Client: An arginine near the target's N terminus reaches into a cluster of acidic side chains on my antibody Fv. The target is a HigA family addiction module antidote protein from a Verrucomicrobiota bacterium.

Target sequence: MNPTASRIHPGIILRTEFFEPMAITQLAAAKATGIPQSRLSEILAGRRSITPDTAARLGRYFRVDPRNWLNLQVAFDLWKLEQASGRQLNRDVKPLVAA

Starting heavy and light chains: VH: EVQLVQSGAEVKKPGESLRISCKGSGYSFTDYLIEWVRQMPGKGLEWMGDIDPEEGDINYSPSFQGHVTISADKSISTAYLQWSSLKASDTAMYYCARSKELTNIGFDYWGQGTLVTVSS VL: DIVMTQTPLSLPVTPGEPASISCKSSQSDLNLNYQHLGRTWYLQKPGQSPQLLIYWGSRRFSGVPDRFSGSGSGTDFTLKISRVEAEDVGVYYCQNAMFDPLTFGQGTKLEIK

The two are predicted to dock like this:
């Protein structure tokens, strides 16, 4: 299956599907995970990427496979890249001709 | 108050060029994408593409790639939709709307629409 | 491209009665647990621009009356109006707001009979 680009930043999913339903504050999560509160705030606002370290910490905290967070980040990054550079990439790179 | 104000109705002939505008006010223009939507007479809504006015990054629907040009001038909070050579099939209502890429709350505010009529 | 199929396409309703509009997508592949975050509903009243009703599948936009509700999961989403009022007439559109190219349903025309 080809990866699907998605407009949804993973921080939005984290906020709406985890923090809000569970009534978890950013301060409590920051203390429990060791992620700086400012970094967590930026992630939840969609301004900062989820790294493997952050995904691993959130995965332990929420009992979720960290790959879920990373896969969502990849989908968003691909959407953003296509928006910014898709035409240039098409000019620069041609598909391999199959034999 | 958030407003998107579009340029007025246009009556054109096939082959003519046209640029219509969408001016945002009451909010930080560069914090939102501007989305363009076509509605042919009696038909539904079709997404045409978007622009990030801060960076100038543009995404086109494959159906409209190469047929229209989307642009923006952030210094005057205005986005544009442009044709180099209009066709009769371009007759439609054209809307601009804003969206927030990072939160994906949808197209929360829409312009009033610009009716473009292309006839011989 | 994700095709959004609305049913019914025409919905005559007696004032005060409920209404329900179905929106089905042609594909449910990537990140299946979160597809609701890319489902949006709009109302286009006669002679007006579309207006946002529901985002993230079920959240009402500011100023939208609580008689409107959205629900669903996977490929199947529903907009419900608990008690239709005269000002609710118009065409309702669901939207794939998540995967490019963004796509709208065909529209459901709600009318008072």
């Amino acid at each position: 299956m080809n990866p699907t680009a998605s407009r949804i930043h993973p921080g939005i999913i984290l906020r709406t599907e985890f923090f809000e339903p569970m009534a978890i504050t950013q301060l409590a999560a920051a203390k429990a995970t060791g992620i700086p509160q400012s970094r967590l705030s930026e992630i939840l606002a969609g301004r900062r990427s989820i790294t493997p370290d952050t995904a691993a910490r959130l995965g332990r905290y929420f009992r979720v496979d960290p790959r879920n967070w990373l896969n969502l980040q990849v989908a968003f990054d691909l959407w953003k890249l296509e928006q910014a550079s898709g035409r240039q990439l098409n000019r620069d790179v041609k598909p391999l001709v199959a034999a | 108050e958030v407003q998107l104000v579009q340029s007025g109705a246009e009556v054109k002939k096939p082959g003519e060029s046209l640029r219509i505008s969408c001016k945002g006010s009451g909010y930080s223009f560069t914090d939102y994408l501007i989305e363009w939507v076509r509605q042919m007479p009696g038909k539904g809504l079709e997404w045409m593409g978007d622009i990030d006015p801060e960076e100038g990054d543009i995404n086109y629907s494959p159906s409209f790639q190469g047929h229209v040009t989307i642009s923006a001038d952030k210094s005057i909070s205005t986005a544009y939709l442009q044709w180099s050579s209009l066709k009769a099939s371009d007759t439609a209502m054209y809307y601009c709307a804003r969206s927030k890429e990072l939160t994906n709350i949808g197209f929360d505010y829409w312009g009033q629409g610009t009716l473009v009529t292309v006839s011989s | 491209d994700i095709v959004m199929t609305q049913t019914p396409l025409s919905l005559p309703v007696t004032p005060g009665e409920p209404a329900s509009i179905s929106c089905k997508s042609s594909q449910s592949d990537l990140n299946l647990n979160y597809q609701h975050l890319g489902r949006t509903w709009y109302l286009q009243k006669p002679g007006q621009s579309p207006q946002l009703l529901i985002y993230w599948g079920s959240r009402r936009f500011s100023g939208v009356p609580d008689r409107f509700s959205g629900s669903g999961s996977g490929t199947d989403f529903t907009l419900k109006i608990s008690r239709v009022e005269a000002e609710d007439v118009g065409v309702y559109y669901c939207q794939n707001a998540m995967f490019d190219p963004l796509t709208f349903g065909q529209g459901t025309k709600l009318e008072i009979k």

Consultant: That is the target's Arg7, which forms salt bridges with heavy Glu35, heavy Asp50 and light Asp100. Numbering runs sequentially along each chain, with no antibody scheme. All structures and binding effects here are predictions from scoring modelled interfaces, not measurements. Each variant is compared with the incumbent, the best design so far.

Client: What does light N31F do?

Consultant: It leaves predicted binding about the same. Light Asn31, in CDR-L1, has no consistent partner, while phenylalanine lies against the target's Asn71, Leu72 and Ala75. That added contact brings no clear benefit, so the starting design remains the incumbent.

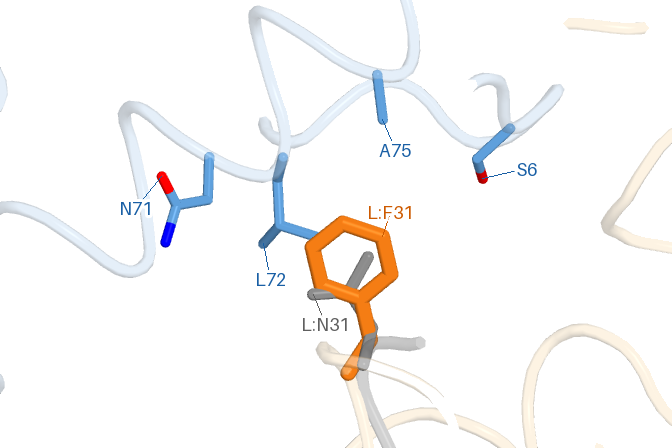
Light N31F near the target's Asn71, Leu72 and Ala75, with the old side chain gray, the new one orange and target residues blue. In every panel, a dashed line is a polar contact in that particular model; the text goes by what most predictions agree on, which may be fewer bonds.

Client: And its neighbour, light L30V?

Consultant: The variant is level with the incumbent by the score. Leucine makes no lasting contact, and valine meets the target's Thr4, at the fringe of the site. Leucine stays.

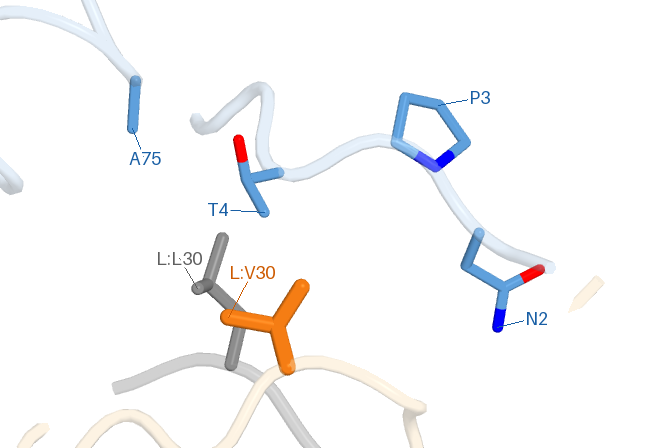
Light L30V beside the target's Pro3 and Thr4.

Client: What about heavy I58V, in CDR-H2?

Consultant: No real change in affinity is expected. Isoleucine only grazes the target's Gln83 and Arg87, and valine grazes just Gln83. There is probably little to lose by trimming a methyl group here, and the edit is set aside.

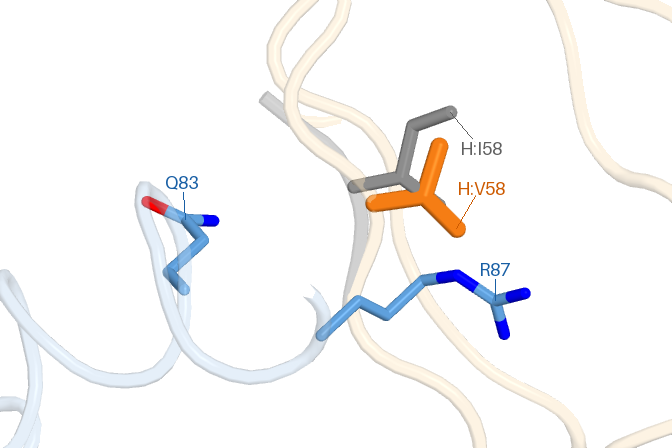
Heavy I58V with the target's Gln83 and Arg87.

Client: How does light M98I fare?

Consultant: It is predicted to bind about as tightly. Both residues at this CDR-L3 position rest against the target's Ser6 and Ile8 and hydrogen-bond to Arg7 backbone to backbone, a bond that needs no particular side chain. Elsewhere some contacts appear, including light Tyr34 with the target's Phe18, and others vanish, including the salt bridge from light Arg59 to the target's Glu20. Methionine is retained.

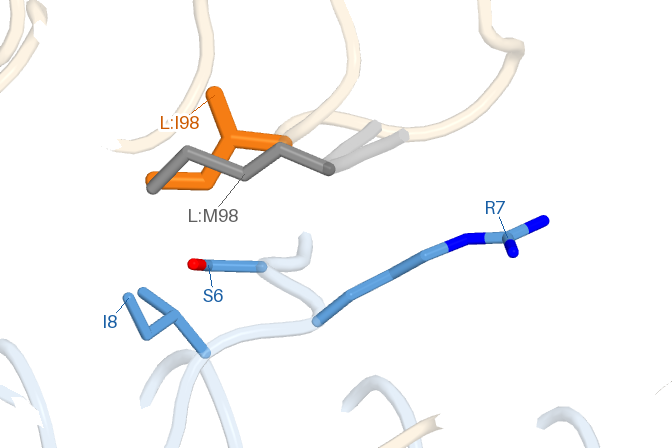
Light M98I alongside the target's Ser6, Arg7 and Ile8.

Client: Suppose I make heavy D50L.

Consultant: That is predicted to strengthen binding, and the variant becomes the incumbent. Heavy Asp50, in CDR-H2, forms a salt bridge with the target's Arg7 and a hydrogen bond with Gln83. Leucine gives up both and simply nestles against Gln83.

The contacts alone don't explain the gain. My inference is that Arg7 is already well served by heavy Glu35 and light Asp100. Another carboxylate in that cluster may cost more, through lost hydration and repulsion from its neighbours, than its bonds repay.

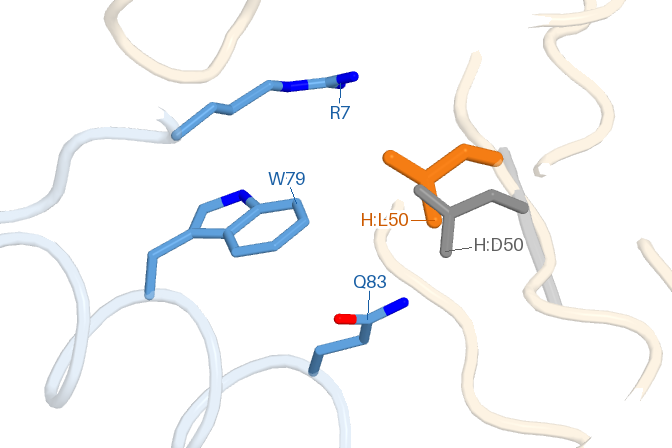
Heavy D50L among the target's Arg7, Trp79 and Gln83.

Client: What happens with heavy L102G?

Consultant: It is expected to enhance affinity greatly. Leucine, in CDR-H3, presses against the target's Gly46 and Phe76. Glycine loses those contacts but makes a backbone-to-backbone hydrogen bond with the target's His9. With no side chain and more freedom to bend, it probably lets the loop settle close enough for the main chains to pair. The new incumbent carries this edit together with heavy D50L.

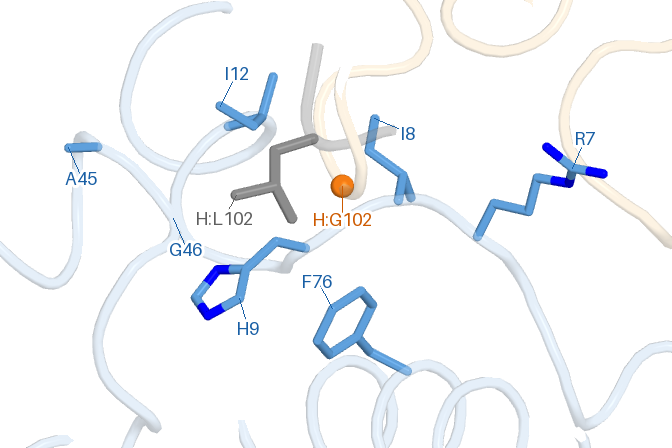
Heavy L102G with the target's His9, Gly46 and Phe76.

Client: And light W56M, in CDR-L2?

Consultant: This variant is predicted to bind more weakly. Tryptophan covers the target's Ile12 and Thr16, whereas methionine keeps only Thr16. Light Leu37 also loses the target's Ile8, and new contacts from heavy Gly102 to Arg7 and light Asp100 to Trp79 don't make up the difference. A broad, rigid ring seems to suit this helix face better than a thin, flexible chain, so tryptophan stays.

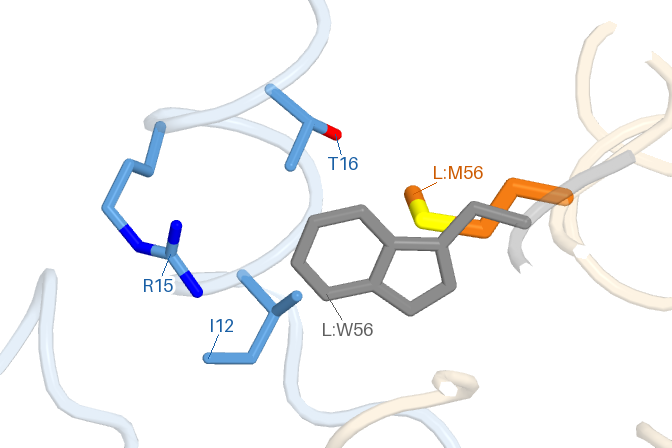
Light W56M facing the target's Ile12, Arg15 and Thr16.

Client: What does light Y34I give?

Consultant: A variant inferior by the score. In the incumbent, this CDR-L1 tyrosine lies across the target's Ile13 and Glu17, but isoleucine touches only Ile13. The shorter, branched side chain presumably cannot span both, which leaves less of the helix covered. Tyrosine is kept.

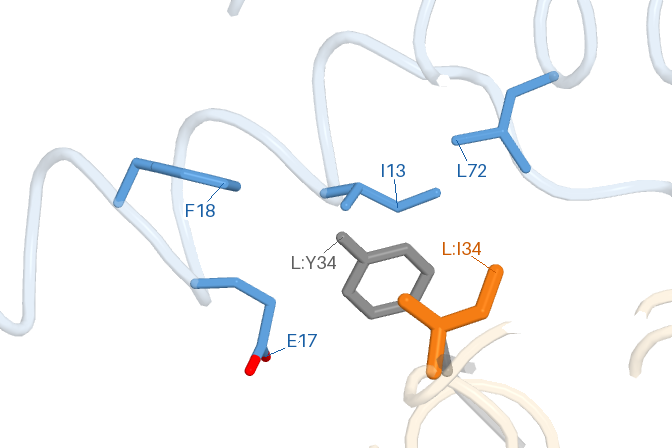
Light Y34I near the target's Ile13, Glu17, Phe18 and Leu72.

Client: What about heavy I58L?

Consultant: Predicted affinity holds roughly steady, and the incumbent stands. Like valine, leucine brushes the target's Gln83 and loses isoleucine's faint contact with Arg87. This position appears too peripheral to distinguish among these aliphatic side chains.

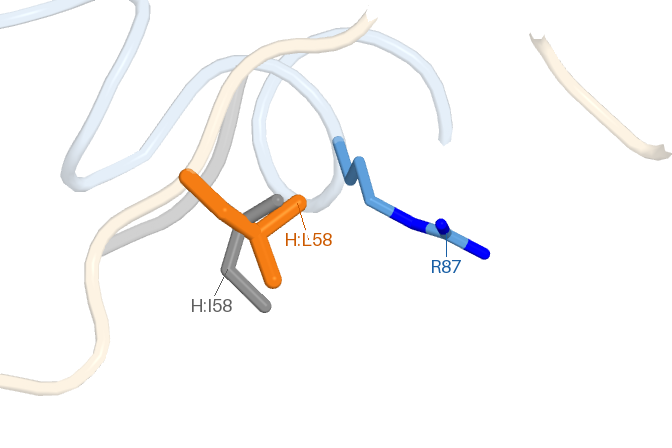
Heavy I58L beside the target's Arg87.

Client: How about light L37Y?

Consultant: The variant is predicted to bind more tightly. Leucine, in CDR-L1, sits against the target's Ile8 and Ile13. Tyrosine keeps both, extends to Glu17, and hydrogen-bonds to Thr16 and Glu17. Heavy Asn104 also gains contact with the target's Arg7. Tyrosine likely fits because this patch is mixed, with isoleucines for the ring to cover and polar groups just beyond for the hydroxyl. The edit joins the two heavy edits in the incumbent.

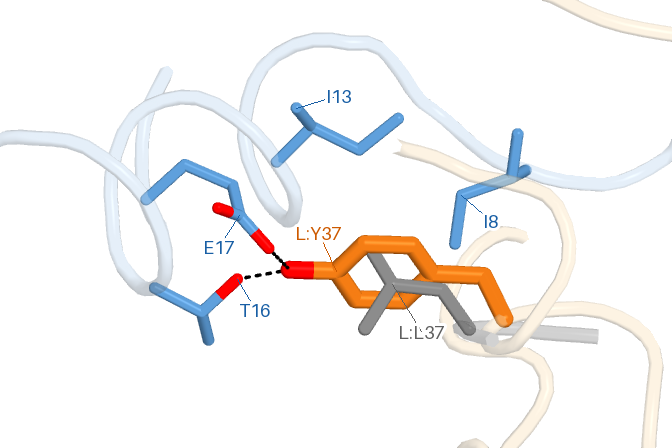
Light L37Y with the target's Ile8, Ile13, Thr16 and Glu17.

Client: And light L30P?

Consultant: It is neither superior nor inferior by the score. Proline, like valine, picks up the target's Thr4 where leucine has no regular partner, and a salt bridge appears between heavy Asp52 and the target's Lys80. These add up to no clear advantage, so the edit is not carried forward.

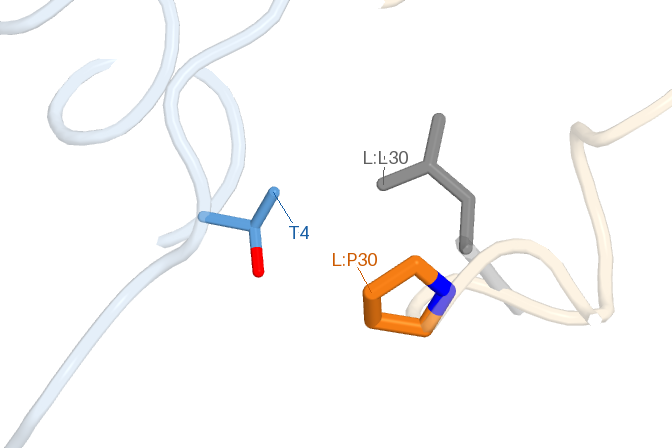
Light L30P next to the target's Thr4.

Client: What would heavy G102F do?

Consultant: It is predicted to weaken binding sharply. Phenylalanine leans on the target's His9 and Gly46, but glycine's backbone hydrogen bond with His9 disappears. Heavy Asn104 loses the target's Arg7 and heavy Asn59 loses Gln83, although heavy Ile58 gains a backbone bond to Gln83. Both leucine and phenylalanine lack the His9 bond and fall far behind glycine, which suggests that bulk here holds the loop away from the target's backbone. Glycine stays.

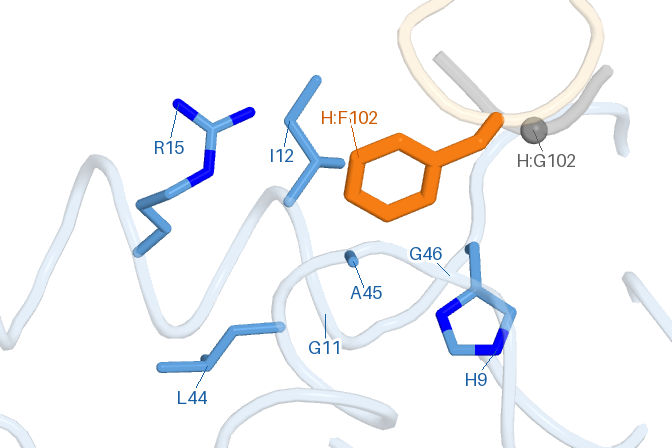
Heavy G102F among the target's His9, Ile12, Ala45 and Gly46.

Client: What about light F99R, in CDR-L3?

Consultant: Affinity is expected to stay much the same. Phenylalanine rests on the target's Ala5 and Ser6, and arginine on Thr4 and Ser6, while light Tyr37 adds close contact with Thr16. This stretch of small target residues seems to accept a charged neighbour as readily as an aromatic one. The incumbent is unchanged.

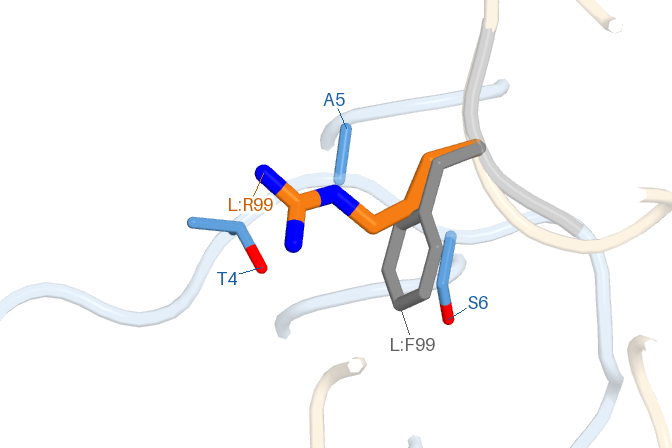
Light F99R along the target's Thr4, Ala5 and Ser6.

Client: And heavy S99I?

Consultant: The score puts it on a par with the incumbent. Serine, at the base of CDR-H3, makes only glancing contact with the target's Arg7, and so does isoleucine. The extra hydrophobic bulk finds nothing more on the target to grip, and serine remains.

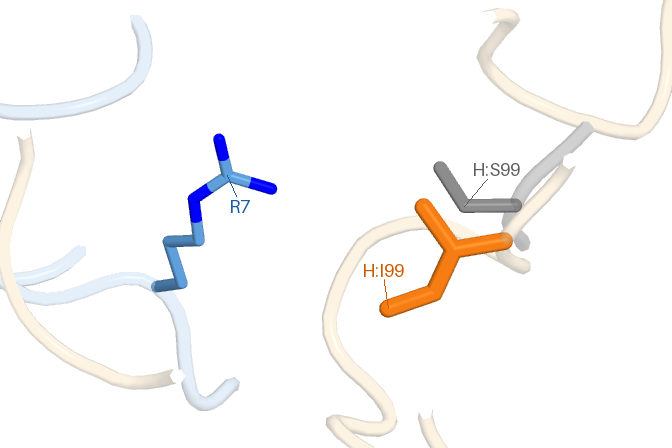
Heavy S99I near the target's Arg7.

Client: How does light F99M compare?

Consultant: It has no appreciable effect on predicted binding. Methionine merely skims the target's Ala5, giving up most of phenylalanine's contact with Ala5 and Ser6. Together with the arginine variant, this suggests that the side chain contributes little. Phenylalanine stays by default.

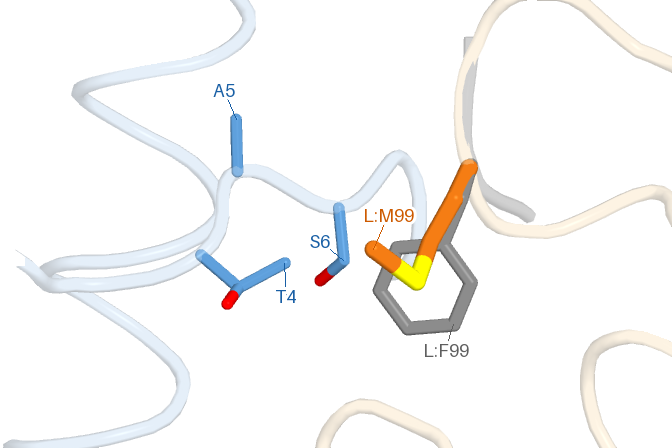
Light F99M by the target's Thr4, Ala5 and Ser6.

Client: What about light Y37R?

Consultant: That edit is expected to reduce affinity. Arginine preserves tyrosine's contacts with the target's Ile8, Ile13 and Glu17 and the hydrogen bond to Thr16, and it turns the bond with Glu17 into a salt bridge. Heavy Asp52 also pairs with the target's Lys80, and heavy Thr103 settles against Ile12.

Those contacts don't account for the decline. Possibly a flexible, charged side chain pays too much to shed water beside the isoleucines, while tyrosine offers polar bonding from a rigid, neutral ring. Tyrosine is retained.

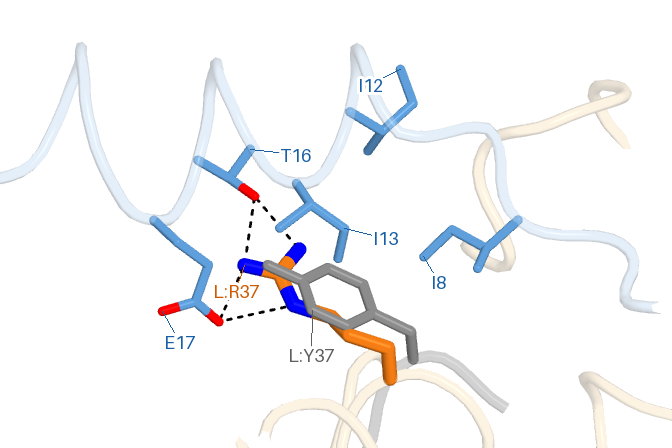
Light Y37R with the target's Ile8, Ile13, Thr16 and Glu17.

Client: And heavy T103Y?

Consultant: Predicted binding is essentially unchanged. Threonine, in CDR-H3, is only loosely in touch with the target's Ile8 and Ile12. Tyrosine lies against Ile12 and Ala45 and hydrogen-bonds to the Ala45 backbone. The contacts don't reveal why this earns nothing, and threonine stays.

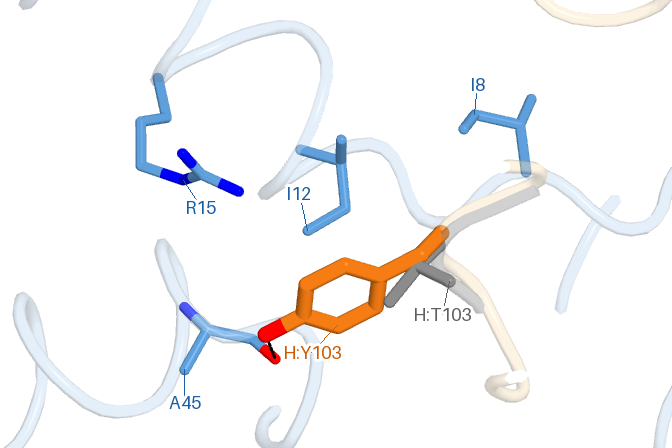
Heavy T103Y near the target's Ile8, Ile12 and Ala45.

Client: Which design comes out best overall?

Consultant: The incumbent carrying heavy D50L, heavy L102G and light L37Y. It is far superior to the starting design by the score, and its interface is modelled with confidence, though whether it really binds is unknown.

Final heavy and light chains: VH: EVQLVQSGAEVKKPGESLRISCKGSGYSFTDYLIEWVRQMPGKGLEWMGLIDPEEGDINYSPSFQGHVTISADKSISTAYLQWSSLKASDTAMYYCARSKEGTNIGFDYWGQGTLVTVSS VL: DIVMTQTPLSLPVTPGEPASISCKSSQSDLNLNYQHYGRTWYLQKPGQSPQLLIYWGSRRFSGVPDRFSGSGSGTDFTLKISRVEAEDVGVYYCQNAMFDPLTFGQGTKLEIK

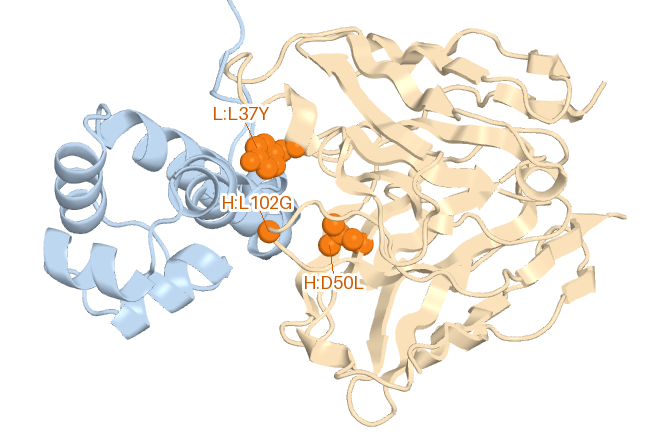
The whole final complex, with the target pale blue, the binder pale orange and the side chains that differ from the start as orange spheres.

Client: So what does this target want from a binder?

Consultant: The predictions favor close backbone pairing with its N-terminal loop. Heavy Gly102 bonds to the target's His9, and light Met98 to Arg7. Glycine at heavy 102 makes the largest difference, while light 98 also accepts isoleucine. Arg7 takes its salt bridges from heavy Glu35 and light Asp100, with leucine preferred to a further acid at heavy 50.

Along the target's helix from Ile12 to Glu17, they favor aromatics: tryptophan at light 56 and tyrosines at light 34 and 37, the last adding hydrogen bonds to Thr16 and Glu17. Light His36 bonds to the target's Glu17 and light Arg59 to Glu20. Across the site, heavy Leu33, Asp57 and Glu101 engage the target's helix bearing Trp79, Lys80 and Gln83. These supporting positions are not varied, so their preferences remain open.

The predictions argue against bulk at heavy 102, against trading the rings at light 34 and 56 for smaller aliphatic side chains, and against arginine at light 37, even with its salt bridge. They offer little reward for the edits tried at light 30, 31 and 99 or heavy 58, 99 and 103, even where those add contacts.